# A three-helix minibinder against a Streptomyces winged helix-turn-helix protein

The starting design was a minibinder of 64 residues, folded into three helices and set against a winged helix-turn-helix domain-containing protein from an unclassified Streptomyces.

Starting design: SMVKRLLEINSEMKENFLNMGDDAAMERYFELKEEFMEELQEAIAALGSPILRKVYEIFVEVFQ

Target: MQLNPKPSALSDQQKSVCGIRSRARSLALFDRRALLHVAMLLRDSDVARAVRRHLLDAEHALRELEQTALARRAAGEPLTWTWAEACAIIRQRYGTDYGERTLTRLLRQAGVLRQTGAPKARYKELFWSTGTSWEIHAHAVPELLRRATQVERELRAFAGIQTRLEVEYAAALER

The predicted pose of the binder on its target:
Amino acid sequence: MQLNPKPSALSDQQKSVCGIRSRARSLALFDRRALLHVAMLLRDSDVARAVRRHLLDAEHALRELEQTALARRAAGEPLTWTWAEACAIIRQRYGTDYGERTLTRLLRQAGVLRQTGAPKARYKELFWSTGTSWEIHAHAVPELLRRATQVERELRAFAGIQTRLEVEYAAALER
Amino acid sequence: SMVKRLLEINSEMKENFLNMGDDAAMERYFELKEEFMEELQEAIAALGSPILRKVYEIFVEVFQ
């Protein structure tokens, strides 16, 4: 069974470690919140040091991406990400390694993007037009990730339901 | 049969789910979700199958 790893409510503490919590794959992969909890429980070891360094490296990478995005913006413009930057943010903060093509495909399947790749009208507030392309508002990344991971959850569920219904149907035919 | 109907709905749900960029497919998807849940509850009540109860658990956890 696949668990939905979304928080039911965000706290200020959860916002500050938002990049540690991630879901994209089965529970076989550590999310960043679990890694932080494990590191806090370890007293001394090479494992604890490696986990802490990984978390610090991820935070450093996120700060670099933010500074790069801010450097290309005029004063007063919102913080936005290109698709490549959004994928990097998702990888570093949330632990999900989507390429641009995969992320945009999942968002088309989620009904966020049109088949052309442009945002649907009801979702345009999550995006910012550069005049020639669309960028993602920094605050929108968690919602886009949630919708993309939900698509993956639903696809796996369709397969699991199909398999189980096929077994049940075959049993019914046998009487 | 009730199970064959569930298989048909699940298949059509997936087809529309894969085309959600189209508004008509999205509307049809939500209609089929409601129909699937109704048919599934009827099938569980009639058949009592543990497999169908597991399908219900997956559906509620993922699609609700």

Binder helices 1 and 3 lay along the target helix running from Q150 to Y169. From helix 1, L6 and L7 met the target's L165, while M13, K14 and F17 gathered around its F158. From helix 3, I51, V55, I58, V62 and F63 followed a strip that included the target's A157, I161 and R164. The binder's first loop and the start of helix 2 reached a second patch, around the target's R108, Q109 and K120. Throughout, residues numbered above 100 belong to the target and the rest to the binder.

All structures and binding effects described here were computed, not measured. Each trial mutated the incumbent, the best design up to that point, and was compared with it.

## The face along the target helix

Trial 1 made F63L, near the end of helix 3, and came out ahead in the prediction. Leucine touched the same target residues as phenylalanine had: E154, A157 and F158. Elsewhere, V3 reached L165, N10 reached I161, and N19 gained a backbone hydrogen bond to Q115. The smaller side chain may have let the whole binder settle more closely. F63L was carried forward.

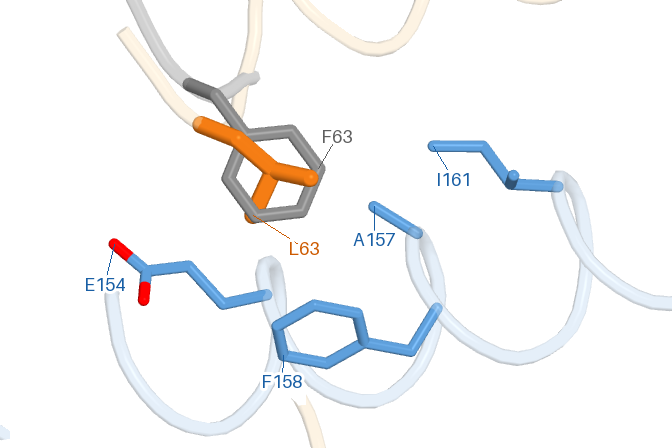
F63L, with the old side chain in gray, the new one in orange, and target residues E154, A157, F158 and I161 in blue. Each close-up shows one of several predicted models, with close polar atoms joined by dashes; the description keeps to bonds found in a majority of the models.

Trial 2, F17V in helix 1, was expected to give a weaker binder. The phenylalanine ring had spanned the target's V151, E154, L155 and F158, whereas valine reached only F158. The neighbouring L18 picked up L155, but this apparently could not replace the coverage of one large ring.

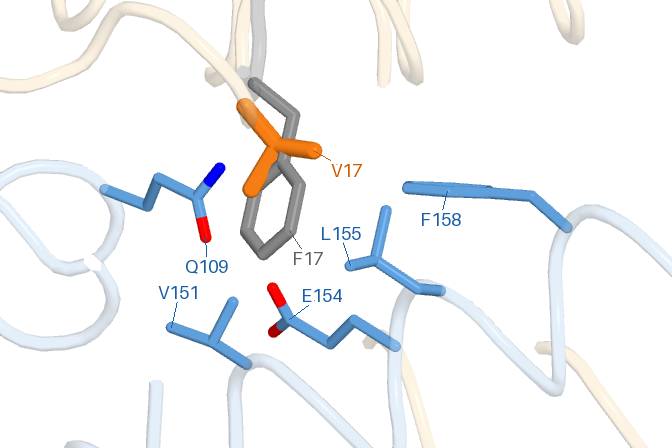
F17V beside target residues V151, E154, L155 and F158.

In trial 3, L6H in helix 1 fell far behind in the prediction. L6 had rested against the target's L165, one leucine on another. The variant could not be placed reliably, so its contacts are unknown, but a polar ring was probably a poor partner for that hydrophobic surface.

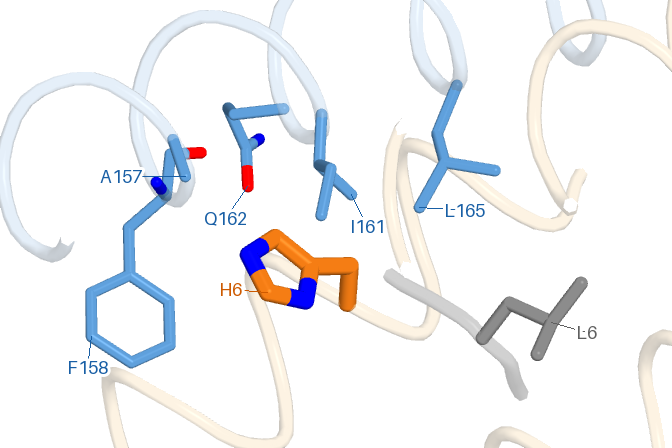
L6H, overlaid on the earlier design's pose, near target residues I161, Q162 and L165.

Trial 4 combined Y29M in helix 2 with E61Q in helix 3, and the pair was predicted to bind more weakly. Methionine kept the tyrosine's contact with the target's F158 but, lacking a hydroxyl, lost the hydrogen bond to E154. Position 61 only grazed R153 with either side chain. The lost hydrogen bond was a plausible cause, although neither mutation was tested alone.

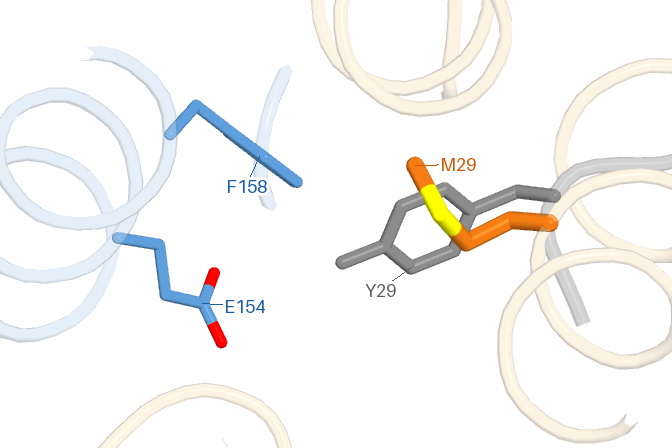
Y29M with target residues E154 and F158.

Trial 5 placed I51R and K54E in helix 3 and came out behind in the prediction. R51 kept the isoleucine's contacts with the target's R164 and V167 and added a salt bridge to E168. E54 formed a salt bridge with R164, where lysine had only lain alongside. At the second patch, however, the N19–Q115 hydrogen bond and the incumbent's D23–R114 salt bridge disappeared. Surface charge pairs often barely repay the cost of shedding water, which may be why the new ones were not enough.

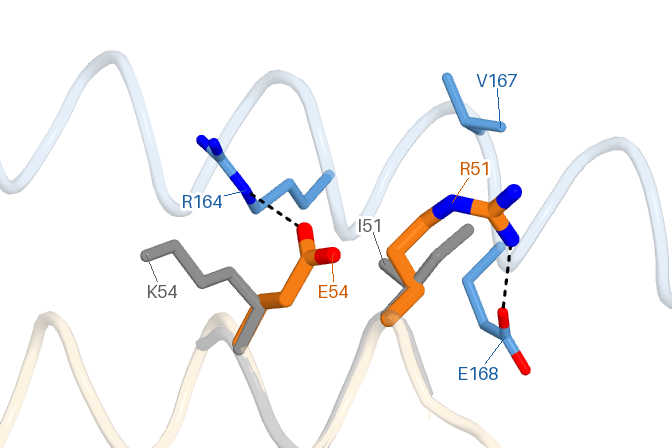
I51R and K54E with target residues R164, V167 and E168, the old binder overlaid on the new pose.

With F17R in helix 1 and F59R in helix 3, trial 6 was expected to be a much weaker binder. No dependable bound arrangement emerged. F17 had covered the largely nonpolar patch from V151 to F158, while F59 had only brushed the target's I161. Charge at either site could have disrupted hydrophobic packing, at the interface or within the binder itself.

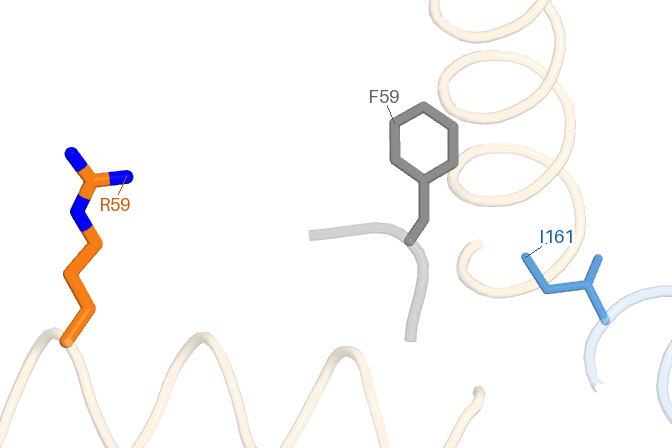
F59R, overlaid on the earlier design's pose, near target residue I161.

## The loops and the flanks of the helices

The prediction put trial 7, M20L in the first loop, behind the incumbent. The backbone hydrogen bond to the target's K120 survived, but the side chain moved from Q109 to A110, and the nearby N19–Q115 and D23–R114 links were lost. Branched leucine perhaps fitted this site less readily than flexible methionine.

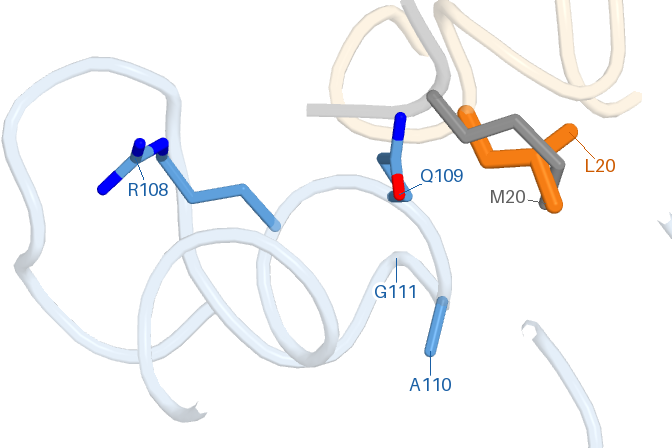
M20L among target residues R108, Q109, A110 and G111.

Trial 8, I51T in helix 3, finished about level in the prediction, and the incumbent stayed. Threonine still touched the target's R164 and exchanged V167 for E168. This position did not seem to need a large hydrophobic side chain.

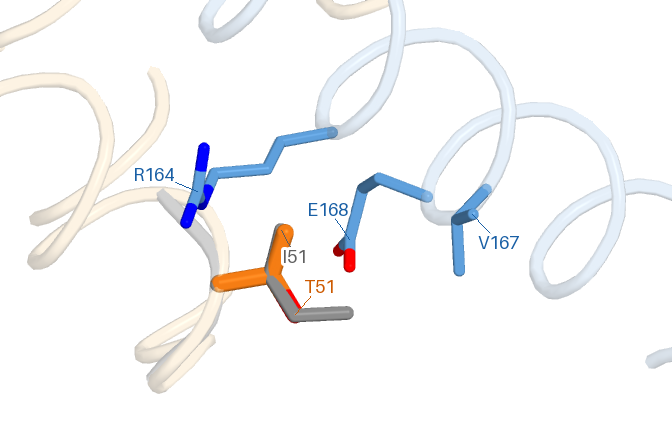
I51T beside target residues R164, V167 and E168.

Trial 9 reversed a charge in helix 1 with K14E, and weaker binding was expected. Both side chains lay against the target's F158, and N19 merely changed the way it hydrogen-bonded to Q115. The contacts did not explain the decline.

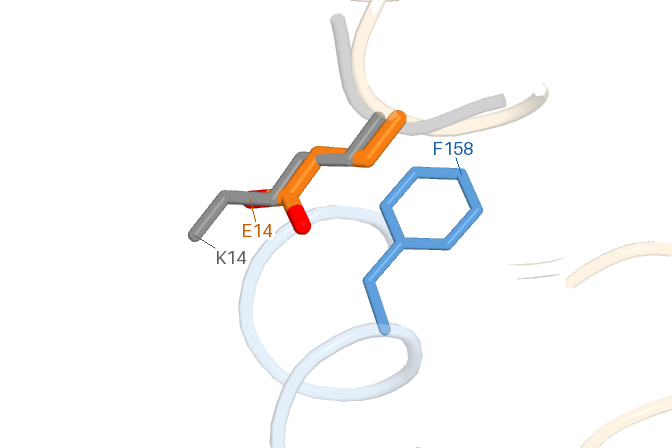
K14E next to target residue F158.

Trial 10 put a tyrosine at each end of the binder, through S1Y and V62Y, and came out far behind in the prediction. Position 1 lost its faint contact with the target's Y169. Y62 kept the backbone hydrogen bond to Q150 and the contacts with R153 and A157, but no longer met E154. The ring may have been too bulky for the valine's site, though these modest changes hardly accounted for so large a drop, and S1Y could have contributed.

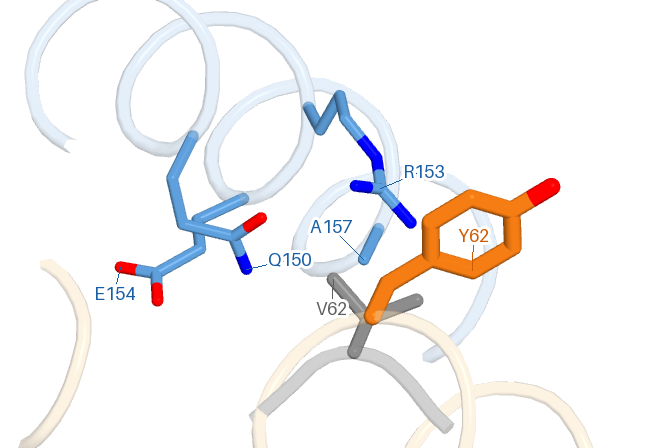
V62Y with target residues Q150, R153, E154 and A157.

K4R in helix 1 and D23F in helix 2 made trial 11 a weaker binder in the prediction. Arginine touched the target's Y169 just as lysine had. Phenylalanine, however, gave up the aspartate's salt bridges to R114 and K120 and found no lasting partner. Backbone hydrogen bonds from N19, M20 and G21 also vanished, while L18 gained Q109 and L155. This suggested that D23 helped hold the loop against the basic patch.

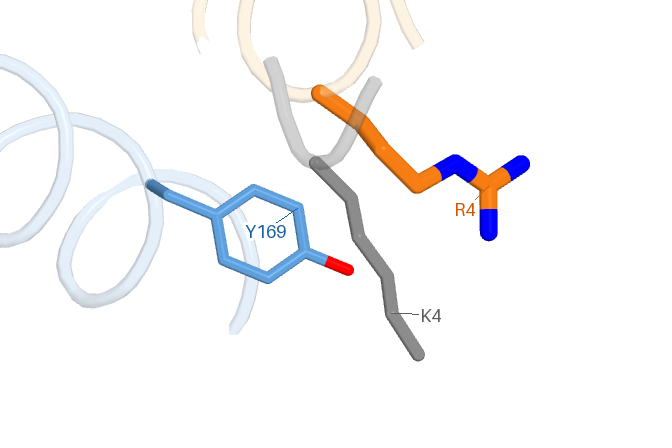
K4R next to target residue Y169.

Trial 12 paired S49P, in the second loop, with V55H in helix 3, and was expected to bind far more weakly. Proline could not keep the serine's hydrogen bond to the target's E168. V55 had nestled against I161, R164 and L165, of which histidine retained only R164. F36, L52 and K54 lost their contacts too, although F59 gained I161. Either mutation could have loosened this end of the interface.

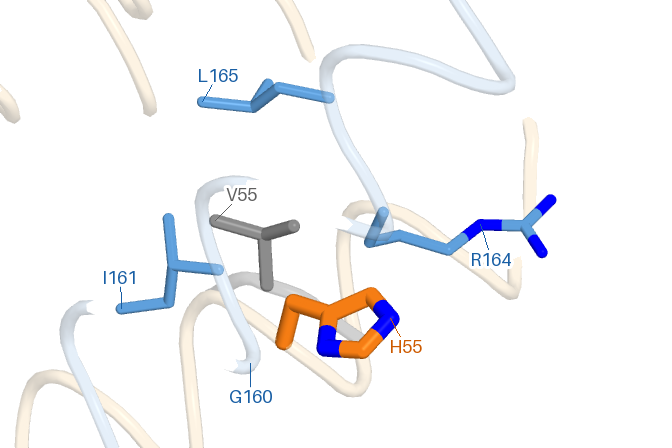
V55H among target residues G160, I161, R164 and L165.

In trial 13, D23R in helix 2 and I51E in helix 3 together came out behind in the prediction. E51 kept the contact with the target's V167 and formed a salt bridge to R164, though the binder's K54 now sat close to that same positive charge. R23 lost both of the aspartate's salt bridges, and the loop shed the same backbone hydrogen bonds as in trial 11. That two unlike replacements shared this pattern strengthened the case for an acid at position 23, although neither was made alone.

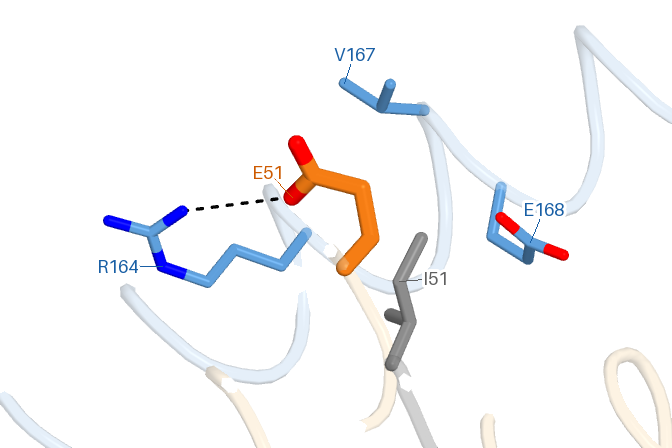
I51E beside target residues R164, V167 and E168.

## The basic patch and the surface around F158

Trial 14 introduced K14Y in helix 1 and M26E in helix 2, and was expected to give a stronger binder. M26 had only skimmed the target's G111, K120 and R122, whereas glutamate formed salt bridges with both basic residues. Tyrosine kept the contact with F158, now offering one aromatic ring to another. F59 gained I161, while V3 and N10 lost some contacts. Charge pairing and aromatic packing may both have helped, and the two mutations were carried forward alongside F63L.

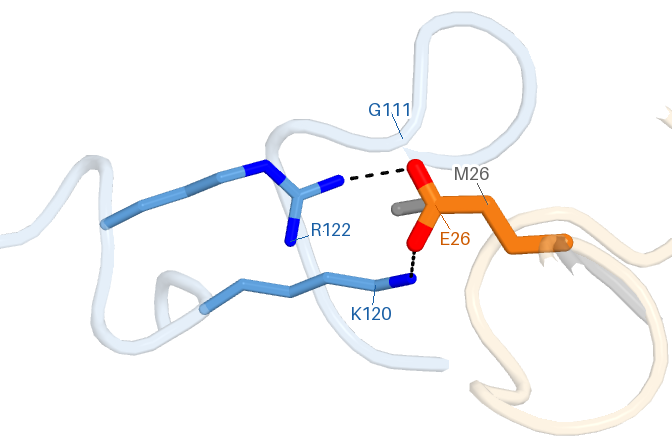
M26E with target residues G111, K120 and R122.

D22T, in the first loop, left trial 15 roughly even with the new incumbent in the prediction and was not kept. Either side chain made only glancing contact with the target's Q115 and K120. The loop traded interactions: G21 switched its backbone hydrogen bond from R108 to Q115, N19 lost its own to Q115, and M20 reached G111. These changes apparently balanced out.

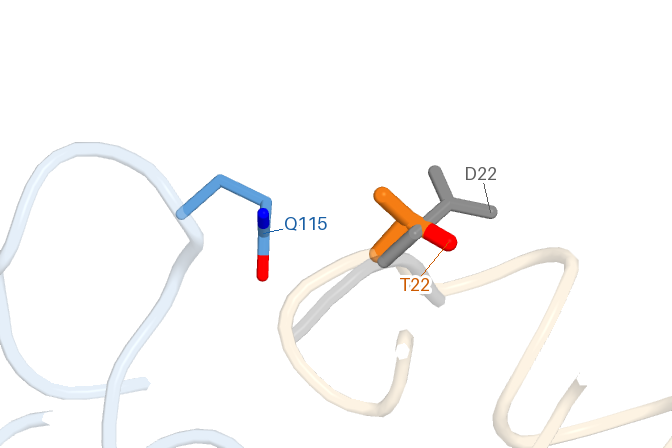
D22T near target residue Q115.

Trial 16 tried I58L in helix 3, with essentially no change in predicted binding, so isoleucine remained. Leucine held on to the target's I161 and R164 but not A157. That last contact seemed dispensable while a similar hydrophobic side chain filled the site.

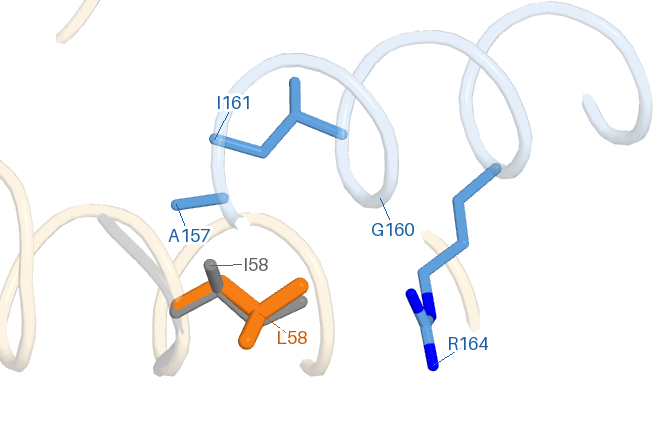
I58L among target residues A157, G160, I161 and R164.

Trial 17, E26K in helix 2, came out behind in the prediction. The salt bridges to the target's K120 and R122 gave way to a positive charge close to both. As a single mutation, this was the most direct evidence that the patch favored an acid over a base here.

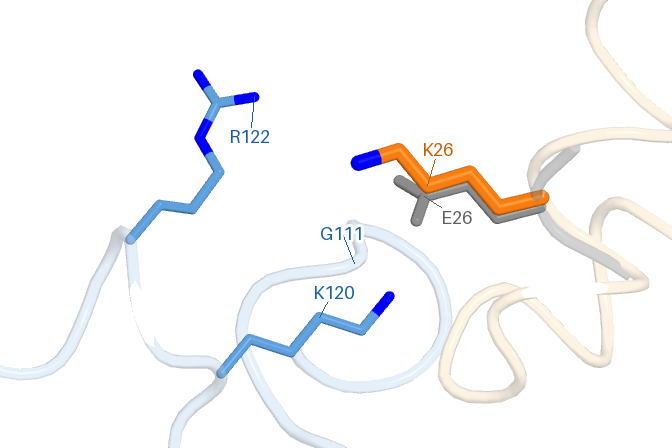
E26K with target residues G111, K120 and R122.

Trial 18 made L7A and F17Q, both in helix 1, and a far weaker binder was expected. Its position on the target was too uncertain to interpret. L7 had covered the target's L165 and Y169, and F17 the stretch from V151 to F158, so the pair probably removed hydrophobic support at both ends of the helix. Their separate shares were unknown, but every variant lacking F17 had fallen behind.

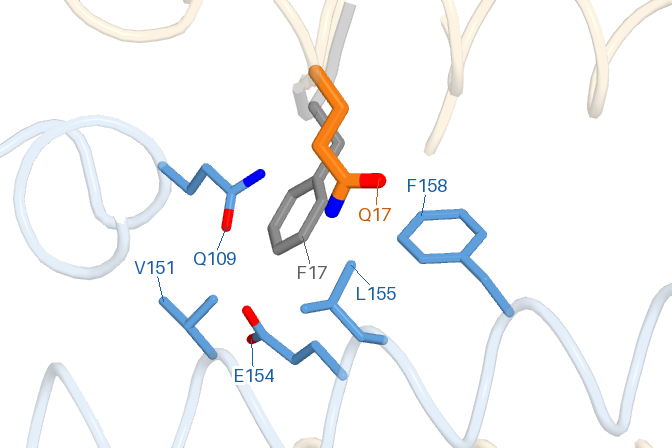
F17Q, overlaid on the earlier design's pose, near target residues V151, E154, L155 and F158.

Trial 19 combined Y14K in helix 1 with E26K in helix 2 and landed far behind in the prediction. K14 still touched the target's F158, but K26 lost both salt bridges and sat near the like charge of R122. N19 let go of Q115, and M20 of Q109 and K120, although V3 and N10 regained contacts. Because E26K alone had cost less, tyrosine at position 14 appeared to make its own contribution, at least in this background.

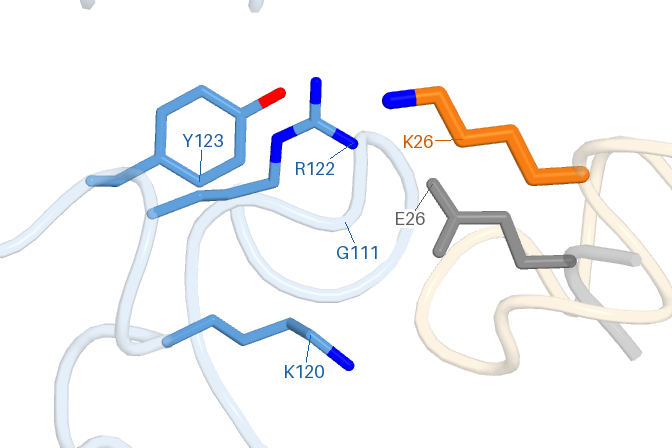
E26K with target residues G111, K120, R122 and Y123.

## The whole interface

The best design overall was that of trial 14, carrying K14Y, M26E and F63L. It came out far ahead of the starting design in the prediction, and its interface was modelled with confidence.

Final design: SMVKRLLEINSEMYENFLNMGDDAAEERYFELKEEFMEELQEAIAALGSPILRKVYEIFVEVLQ

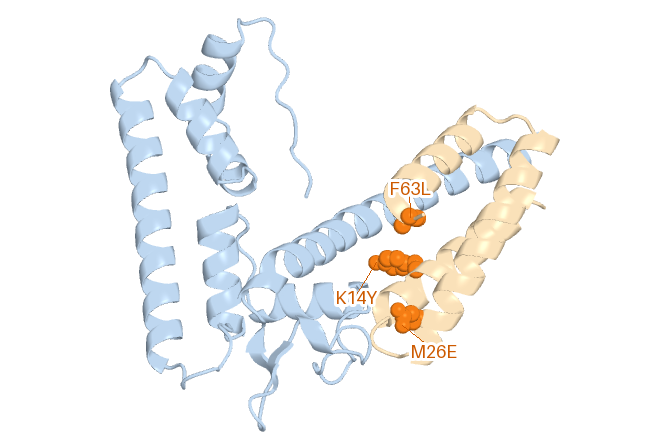
The final complex, with the target in pale blue, the binder in pale orange, and side chains that differ from the start as orange spheres.

The predictions favored a continuous hydrophobic face against the target helix. They preferred a large nonpolar ring at binder position 17, covering V151, L155 and F158, and leucine at position 6 against L165. Around the target's F158, leucine did better than phenylalanine at position 63, and tyrosine appeared better than lysine or glutamate at 14. Paired mutations suggested, less firmly, keeping L7, Y29, S49 and the compact valines at 55 and 62.

At the target's basic patch of R114, K120 and R122, the predictions favored acids at binder positions 23 and 26, with methionine at 20 and the loop's backbone hydrogen bonds in place. Positions 22 and 51 tolerated threonine, and 58 tolerated leucine. The changes to avoid were shrinking F17, putting polar or charged groups into the hydrophobic face, and facing the basic patch with positive charge. Variants that added salt bridges to the target's R164 or E168 brought no predicted gain.